User: The target is a response regulatory domain-containing protein from Paracoccaceae.

Target sequence: MEDAGLGADIGTLIIVENFVEADDLRDAFERFHLGPVVHIRSVEHAQAILAETRHRPQLVVLGVTPDADTAQDLLMEQHLRGARILVLNGPPPEVEPLGIAHLSRPYAEDDLNRAIRQLMS

Starting nanobody, numbered sequentially: EVQLVESGGGVVQPGGSLRLSCAASGSTSSILAMAWYRQAPGKQRELVALILSSGRTNSADSVKGRFTISRVNAKDTVYLQMNSLRPEDTALYYCYMLQRRLSGWPDYWGQGTLVTVSS

Backbone model:
């Protein structure tokens, strides 16, 4: 049974196309106790799921390169709703709000762990 | 830098209406999002309504159908129209802006404007 004790309908939402990467990410976030983990392959599908339910992820990982406006809208809305954001597709900016981090591909497990710790700090 | 100034708060009876305004001044180009948050005594700050650079809006379930966010493009002013007000809407309401700059994604908060809904 999905436990309401997570404080949200989804713990971590992972938006990546590659299933192997998604499995690696799931393992990492589960090790940090940031489950339940939901994997979706596109921003459009993620928006549809979030629009149809009252799911409110605590953390969102974006690792696809969709239309820039669509990805930006999803990230900004989830950030405004209090989710922590990890972006896999771009260089980190010099300044970003608390709760947003960037991690460039390719990354090692230690890089990912460091990024997760940064988001949770 | 950007400064956000809220106005329009006050005391209103249940069932009444108020319109909050947030005027942004300074270097206001490339706005990613603007939003209204509120914080009642003893509670955590919560999102009330948002408007994205695409023009898309959304609101918290607790205010959906009663509160509407809108933006005046020429003035970088955001409004929150609050209808059918209830005592539980009593809170300090804050304006928020997230911006995209070459240096990053700075954010800004207003000082807050108090809304009290009471008999």
């Amino acid at each position: 049974m999905e436990d309401a004790g997570l404080g949200a309908d989804i713990g971590t939402l992972i938006i990546v196309e590659n299933f192997v990467e998604a499995d690696d990410l799931r393992d990492a976030f589960e090790r940090f106790h940031l489950g339940p983990v939901v994997h979706i392959r596109s921003v459009e599908h993620a928006q549809a799921i979030l629009a149809e339910t009252r799911h409110r992820p605590q953390l969102v990982v974006l690792g696809v390169t969709p239309d820039a406006d669509t990805a930006q809208d999803l990230l900004m809305e989830q950030h405004l709703r209090g989710a922590r954001i990890l972006v896999l597709n771009g260089p980190p900016p010099e300044v970003e709000p608390l709760g947003i981090a960037h991690l460039s591909r390719p990354y090692a497990e230690d890089d990912l762990n460091r990024a997760i710790r940064q988001l949770m700090s | 830098e950007v400064q956000l100034v809220e106005s329009g708060g006050g005391v209103v009876q249940p069932g009444g209406s108020l319109r909050l305004s947030c005027a942004a001044s300074g270097s206001t180009s490339s706005i990613l999002a603007m939003a209204w948050y509120r914080q009642a005594p003893g509670k955590q700050r919560e999102l009330v309504a948002l408007i994205l650079s695409s023009g898309r809006t959304n609101s918290a379930d607790s205010v959906k159908g009663r509160f509407t966010i809108s933006r005046v493009n020429a003035k970088d002013t955001v409004y929150l129209q609050m209808n059918s007000l209830r005592p539980e809407d009593t809170a300090l309401y804050y304006c928020y802006m997230l911006q995209r700059r070459l240096s990053g994604w700075p954010d800004y908060w207003g000082q807050g404007t108090l809304v009290t809904v009471s008999s």

All structures and binding effects here are computed, not measured.

The binder's Ser54 hydrogen-bonds to target Asp73, Arg56 forms a salt bridge with target Glu77, and Ser103 pairs its backbone with target Glu94 and Val95. How does Ser54Val/Arg56Ser/Ser103Val look for binding?

Expert: Very poor: predicted binding deteriorates sharply, and no reliable pose emerges. Valine cannot supply Ser54's hydrogen bond, nor serine Arg56's charge, so CDR2 probably loses its hold on two acidic residues.

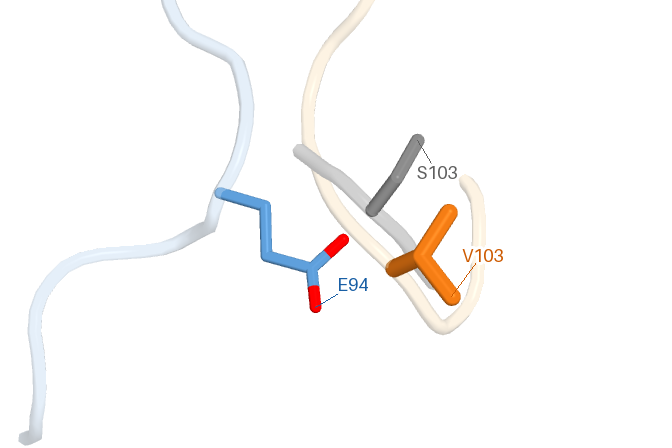
Ser103Val beside target Glu94, with the old side chain gray, the new one orange and the target blue. Each close-up shows one of several predicted models, with close polar atoms joined by dashes; the text goes by what most predictions agree on, which may be fewer bonds.

User: In CDR1, Leu32 rests against target Gln72 and Met76, while Ala35 grazes target Leu80. Would Leu32Tyr/Ala35Lys/Ser54Asp lose grip?

Expert: Yes, its predicted grip loosens greatly, with no dependable docking. Asp54 may repel target Asp73, and Lys35 would bring a long, charged side chain toward a hydrophobic one.

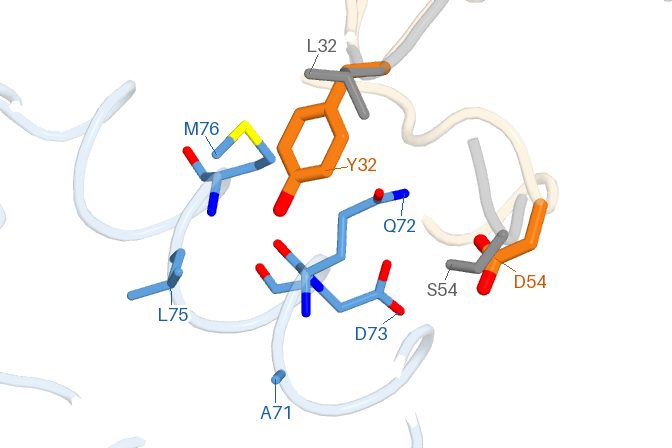
Leu32Tyr and Ser54Asp, overlaid on the earlier pose, near target Gln72, Asp73 and Met76.

User: In CDR3, Tyr96 hydrogen-bonds to target His79 and contacts Leu80. Gly104 skims target Pro93 and Val95. Trp105 lies against target Met76, Pro97, Ile100 and His102, with a backbone bond to Val95. Is Tyr96Leu/Gly104Thr/Trp105Gly worse than the current lead, our starting design?

Expert: Yes, it is predicted to bind worse. Leu96 and Thr104 make only glancing contacts, Gly105 makes no lasting ones, and Ser103 loses its bond to Glu94. Removing two aromatic rings probably leaves much hydrophobic surface uncovered.

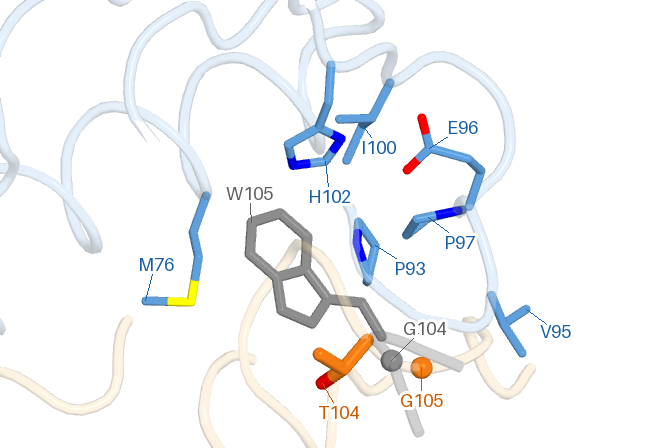
Trp105Gly and Gly104Thr near target Met76, Val95, Pro97, Ile100 and His102.

User: Ser53 in CDR2 hydrogen-bonds to target Gln72, and Ser103 binds through its backbone. Which way does affinity move with Ser53Gly/Ser103Gly?

Expert: Predicted affinity stays about level, so the lead is unchanged. Gly53 gives up its contact, Gly103 keeps both backbone bonds, and Arg56 switches from target Glu77 to Asp73. Neither serine side chain seems essential.

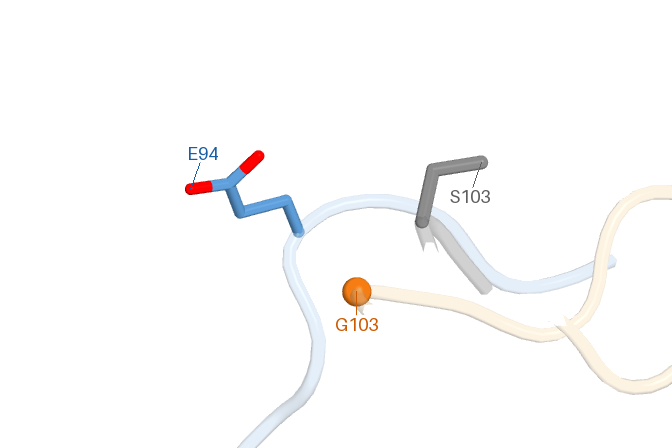
Ser103Gly beside target Glu94.

User: How does Ala35Ile/Ser53Pro/Ser103Gln look, replacing the light touch on target Leu80, the bond to Gln72 and the residue paired with Glu94 and Val95?

Expert: Very poor; modelled binding falls steeply and the pose is uncertain. Isoleucine may overfill the space at 35, or proline may distort CDR2, but the effects cannot be separated.

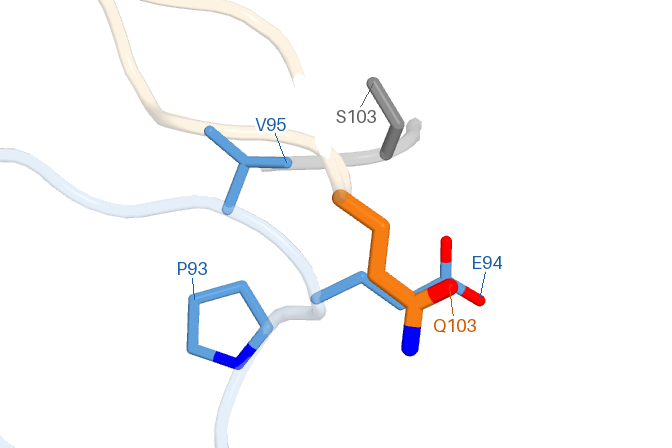
Ser103Gln, superimposed on the earlier pose, with target Pro93, Glu94 and Val95.

User: Ile31 in CDR1 has no regular contact, while Leu52 in CDR2 sits against target Asp73 and Met76. Would Ile31Asn/Leu52Gln weaken the grip?

Expert: Yes, drastically in the prediction, which finds no convincing pose. Polar glutamine may replace leucine's packing poorly, and Ile31 might help shape its own loop.

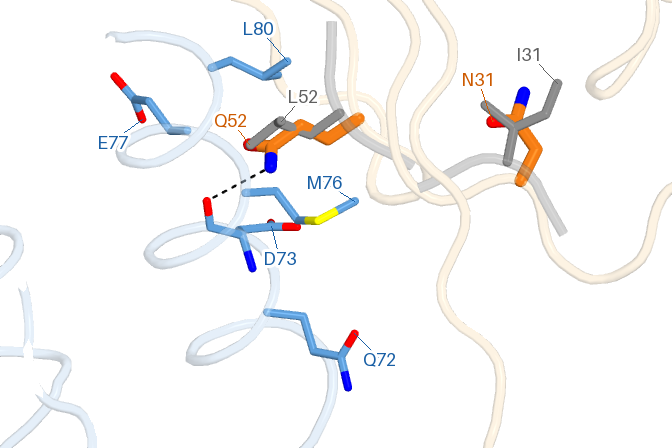
Leu52Gln and Ile31Asn with target Gln72, Asp73, Met76 and Glu77.

User: Leu50 in CDR2 contacts target Glu77 and Leu80, Ser103 makes its two backbone bonds, and Asp107 in CDR3 brushes target Pro97. Is Leu50Phe/Ser103Pro/Asp107Tyr worse than the current lead?

Expert: No, predicted binding is roughly equivalent, and the lead stays. Phe50 keeps leucine's partners. Pro103, which has no backbone NH, loses both bonds, while Tyr107 spreads over target Val95, Glu96 and Pro97. That new packing may offset the loss.

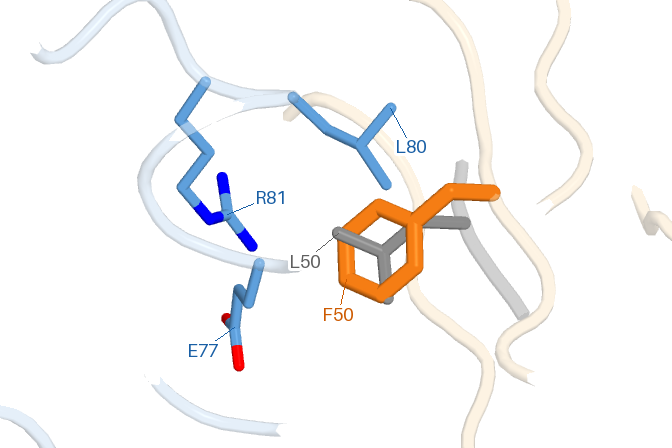
Leu50Phe with target Glu77, Leu80 and Arg81.

User: Where does affinity go with Leu52Thr/Gly104Lys, changing the leucine against target Asp73 and Met76 and the glycine near Pro93 and Val95?

Expert: Downward, by prediction. Thr52 hydrogen-bonds to Asp73 but no longer reaches Met76. Lys104 leans on Val95, yet Ser103 loses its bond there. The shorter side chain at 52 or a less flexible CDR3 could be responsible.

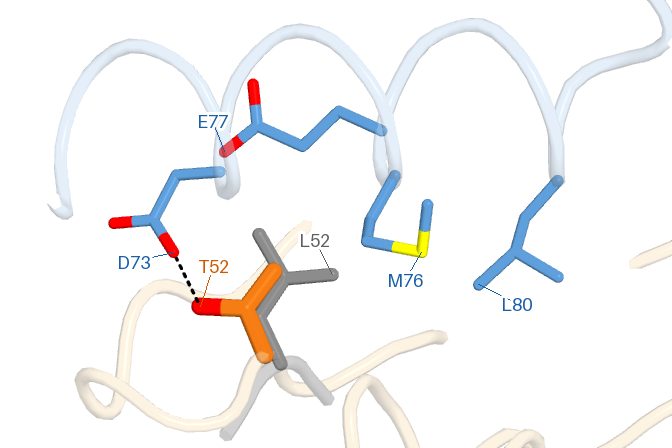
Leu52Thr with target Asp73, Met76, Glu77 and Leu80.

User: Asn58, at the end of CDR2, hydrogen-bonds to target Glu77. Ala35 is near target Leu80, and Ser54 bonds to Asp73. How does Ala35Trp/Ser54Lys/Asn58Gln look?

Expert: Very poor, with far weaker predicted binding and no trustworthy pose. Lysine complements Asp73 in charge but may be too long, and tryptophan probably crowds position 35. Valine, aspartate and lysine at 54 have all accompanied a lost pose, always alongside other swaps.

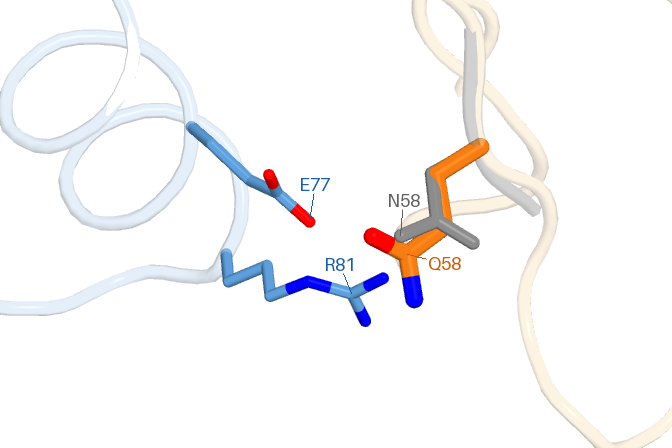
Asn58Gln, placed on the earlier pose, with target Glu77 and Arg81.

User: Leu32 covers target Gln72 and Met76, Arg56 pairs with Glu77, and Trp105 spans Met76, Pro97, Ile100 and His102. Would Leu32Tyr/Arg56Lys/Trp105Leu lose grip?

Expert: Yes, the computed grip is much looser. Tyr32 keeps its packing and hydrogen-bonds to Gln72, though Ser53 stops doing so, and Lys56 preserves the salt bridge. Leu105 retains the backbone bond to target Val95 but covers only Pro97, making the missing tryptophan ring the likeliest cause.

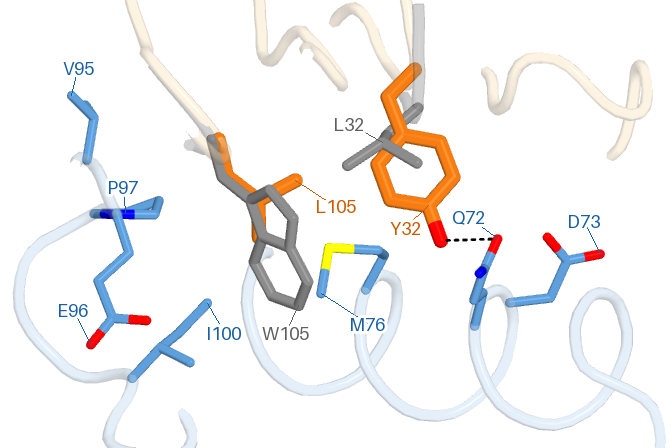
Trp105Leu and Leu32Tyr with target Gln72, Met76, Val95, Pro97 and Ile100.

User: Is Leu50Asn/Ser103Arg worse than the current lead, where Leu50 touches target Glu77 and Leu80 and Ser103 pairs with Glu94 and Val95?

Expert: No, it is predicted to bind better and becomes the lead. Arg103 keeps both backbone bonds and adds a salt bridge to Glu94, a plausible source of the gain. Asn50 still touches Leu80, and Leu52 picks up Glu77, although Asn58 loses its bond to that residue.

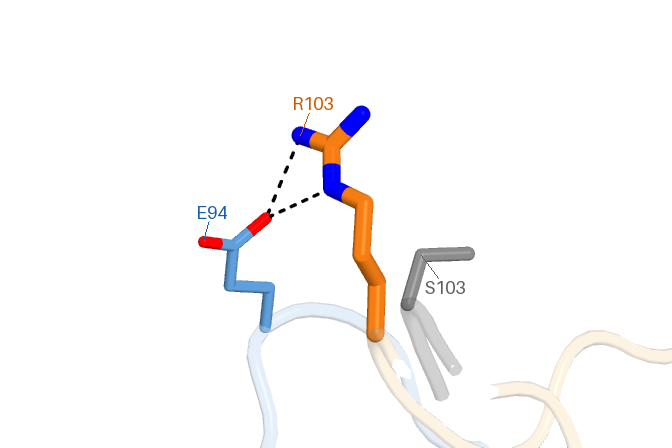
Ser103Arg beside target Glu94.

User: The binder's Leu98, in CDR3, contacts target Met76 and Pro97, and Arg103 now bridges to Glu94. Which way does affinity move with Leu98Val/Arg103Ser?

Expert: Upward in the prediction, so this becomes the lead, with Asn50 retained. Ser103 keeps the backbone bonds, and the salt bridge appears dispensable. Val98 contacts only Met76, while Ala33 gains packing on Met76 and Trp105 on target Leu75 and Pro97. The smaller valine may let its neighbors settle closer.

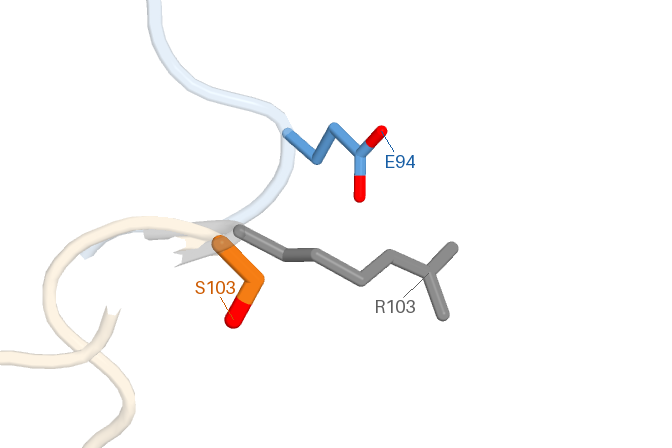
Arg103Ser beside target Glu94.

User: Thr28 in CDR1 makes no sustained contact, Asn50 touches target Leu80, and Asn58 now only grazes Arg81. How does Thr28Ile/Asn50Leu/Asn58Asp look?

Expert: Promising: predicted binding improves, and this is the new lead. Asp58 forms a salt bridge with Arg81, Leu50 and Ala35 both rest on Leu80, and Ile28 stays out of contact. The bridge and hydrophobic packing probably outweigh two like-charge approaches, Asp58 near target Glu77 and Arg56 near Arg81.

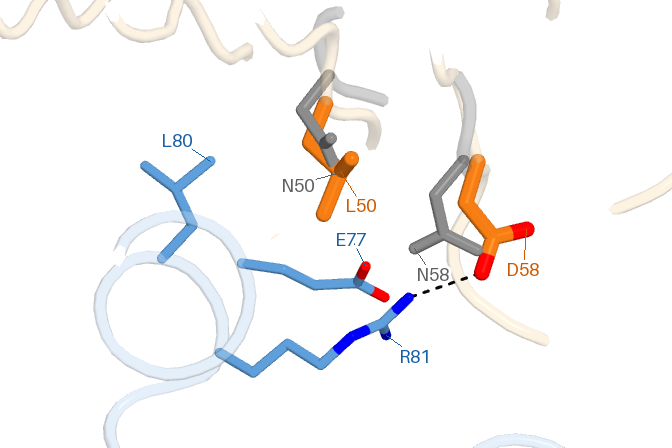
Asn50Leu and Asn58Asp with target Glu77, Leu80 and Arg81.

User: With Leu50 back on target Leu80 and Gly104 skimming Pro93 and Val95, would Leu50Phe/Gly104Pro loosen the grip?

Expert: Yes, greatly, by prediction. Phe50 contacts Glu77 and Leu80, and Pro104 meets target Pro97. CDR3 picks up the target's Leu98, but Ser103 loses its bond to Glu94, and Ala35 and Leu52 each lose a contact. Phe50 was tolerated in an earlier combination, so rigid proline is the stronger suspect.

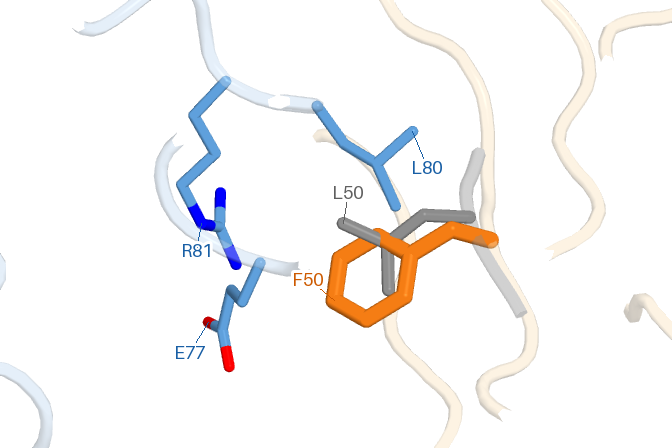
Leu50Phe beside target Glu77, Leu80 and Arg81.

User: Is Leu32Val/Gly104Lys worse than the current lead, in which Leu32 meets target Gln72 and Met76 and Gly104 lightly touches Pro93 and Val95?

Expert: Yes, its expected binding is weaker. Val32 keeps both partners, but Lys104 only brushes Val95 and Pro97, and both of Ser103's backbone bonds disappear. Each replacement of Gly104 has coincided with losing at least one, suggesting that glycine lets this loop take the shape needed.

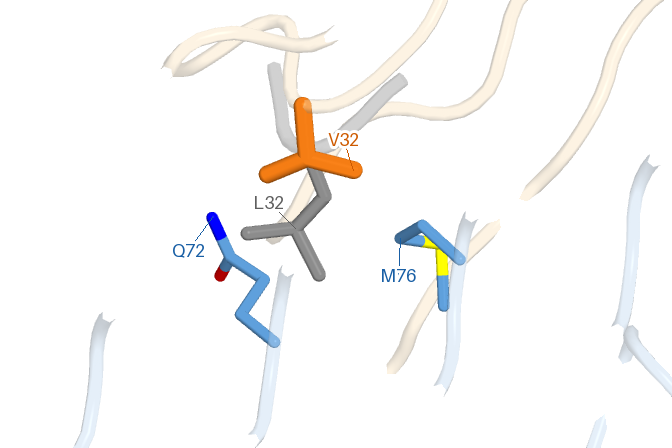
Leu32Val with target Gln72 and Met76.

User: Leu52 now lies against target Asp73 and Glu77, while Tyr96 bonds to His79 and contacts Leu80. Where does affinity go with Leu52Val/Tyr96Glu?

Expert: Steeply downward in the prediction. Val52 reaches only Asp73, and Glu96 hardly meets His79 or Leu80. A new bond from Ser53 to Asp73 evidently cannot compensate for shortening one side chain and replacing an aromatic ring with a charge.

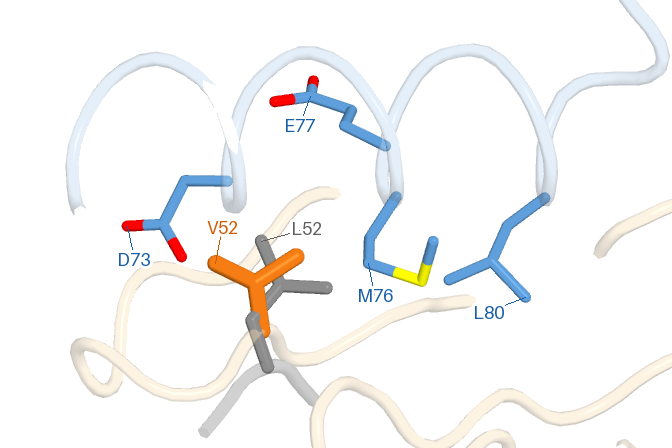
Leu52Val with target Asp73, Met76, Glu77 and Leu80.

User: Which design is best overall, and what does this target want?

Expert: The best carries Thr28Ile/Asn58Asp/Leu98Val relative to the start. It is predicted to bind far better, with a confidently modelled interface.

Its sequence: EVQLVESGGGVVQPGGSLRLSCAASGSISSILAMAWYRQAPGKQRELVALILSSGRTDSADSVKGRFTISRVNAKDTVYLQMNSLRPEDTALYYCYMVQRRLSGWPDYWGQGTLVTVSS

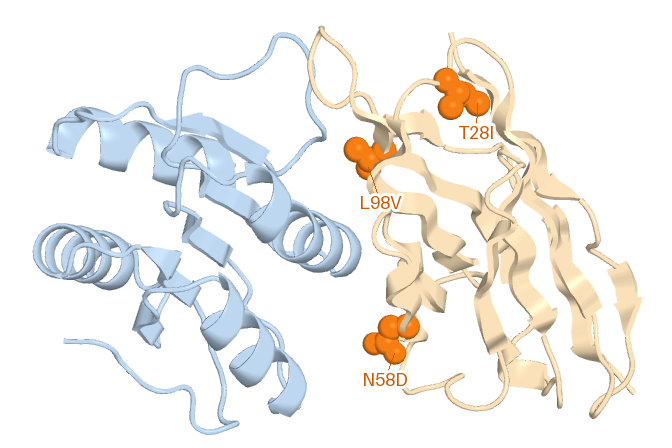
The final complex, with the target pale blue, the binder pale orange and side chains that differ from the start as orange spheres.

The predictions favor hydrophobic cover for the target's helical face around Met76 and Leu80, though no swap was tested alone. Binder Leu32, Ala33 and Val98 meet Met76, while Ala35, Leu50 and Tyr96 meet Leu80, with the tyrosine also bonding to His79. Trp105 supplies a broad ring across target Leu75, Met76, Pro97 and Ile100.

Around that core, they favor Leu52 against target Asp73 and Glu77, a small hydrogen-bond donor at 54 for Asp73, a positive charge at 56 for Glu77, and a negative one at 58 for Arg81. Position 103 accepts serine, glycine or arginine while pairing its backbone with target Glu94 and Val95, apparently helped by Gly104.

They argue against enlarging Ala35, replacing Ser54 or Gly104, making Leu52 shorter or polar, and giving up the aromatic rings at 96 and 105.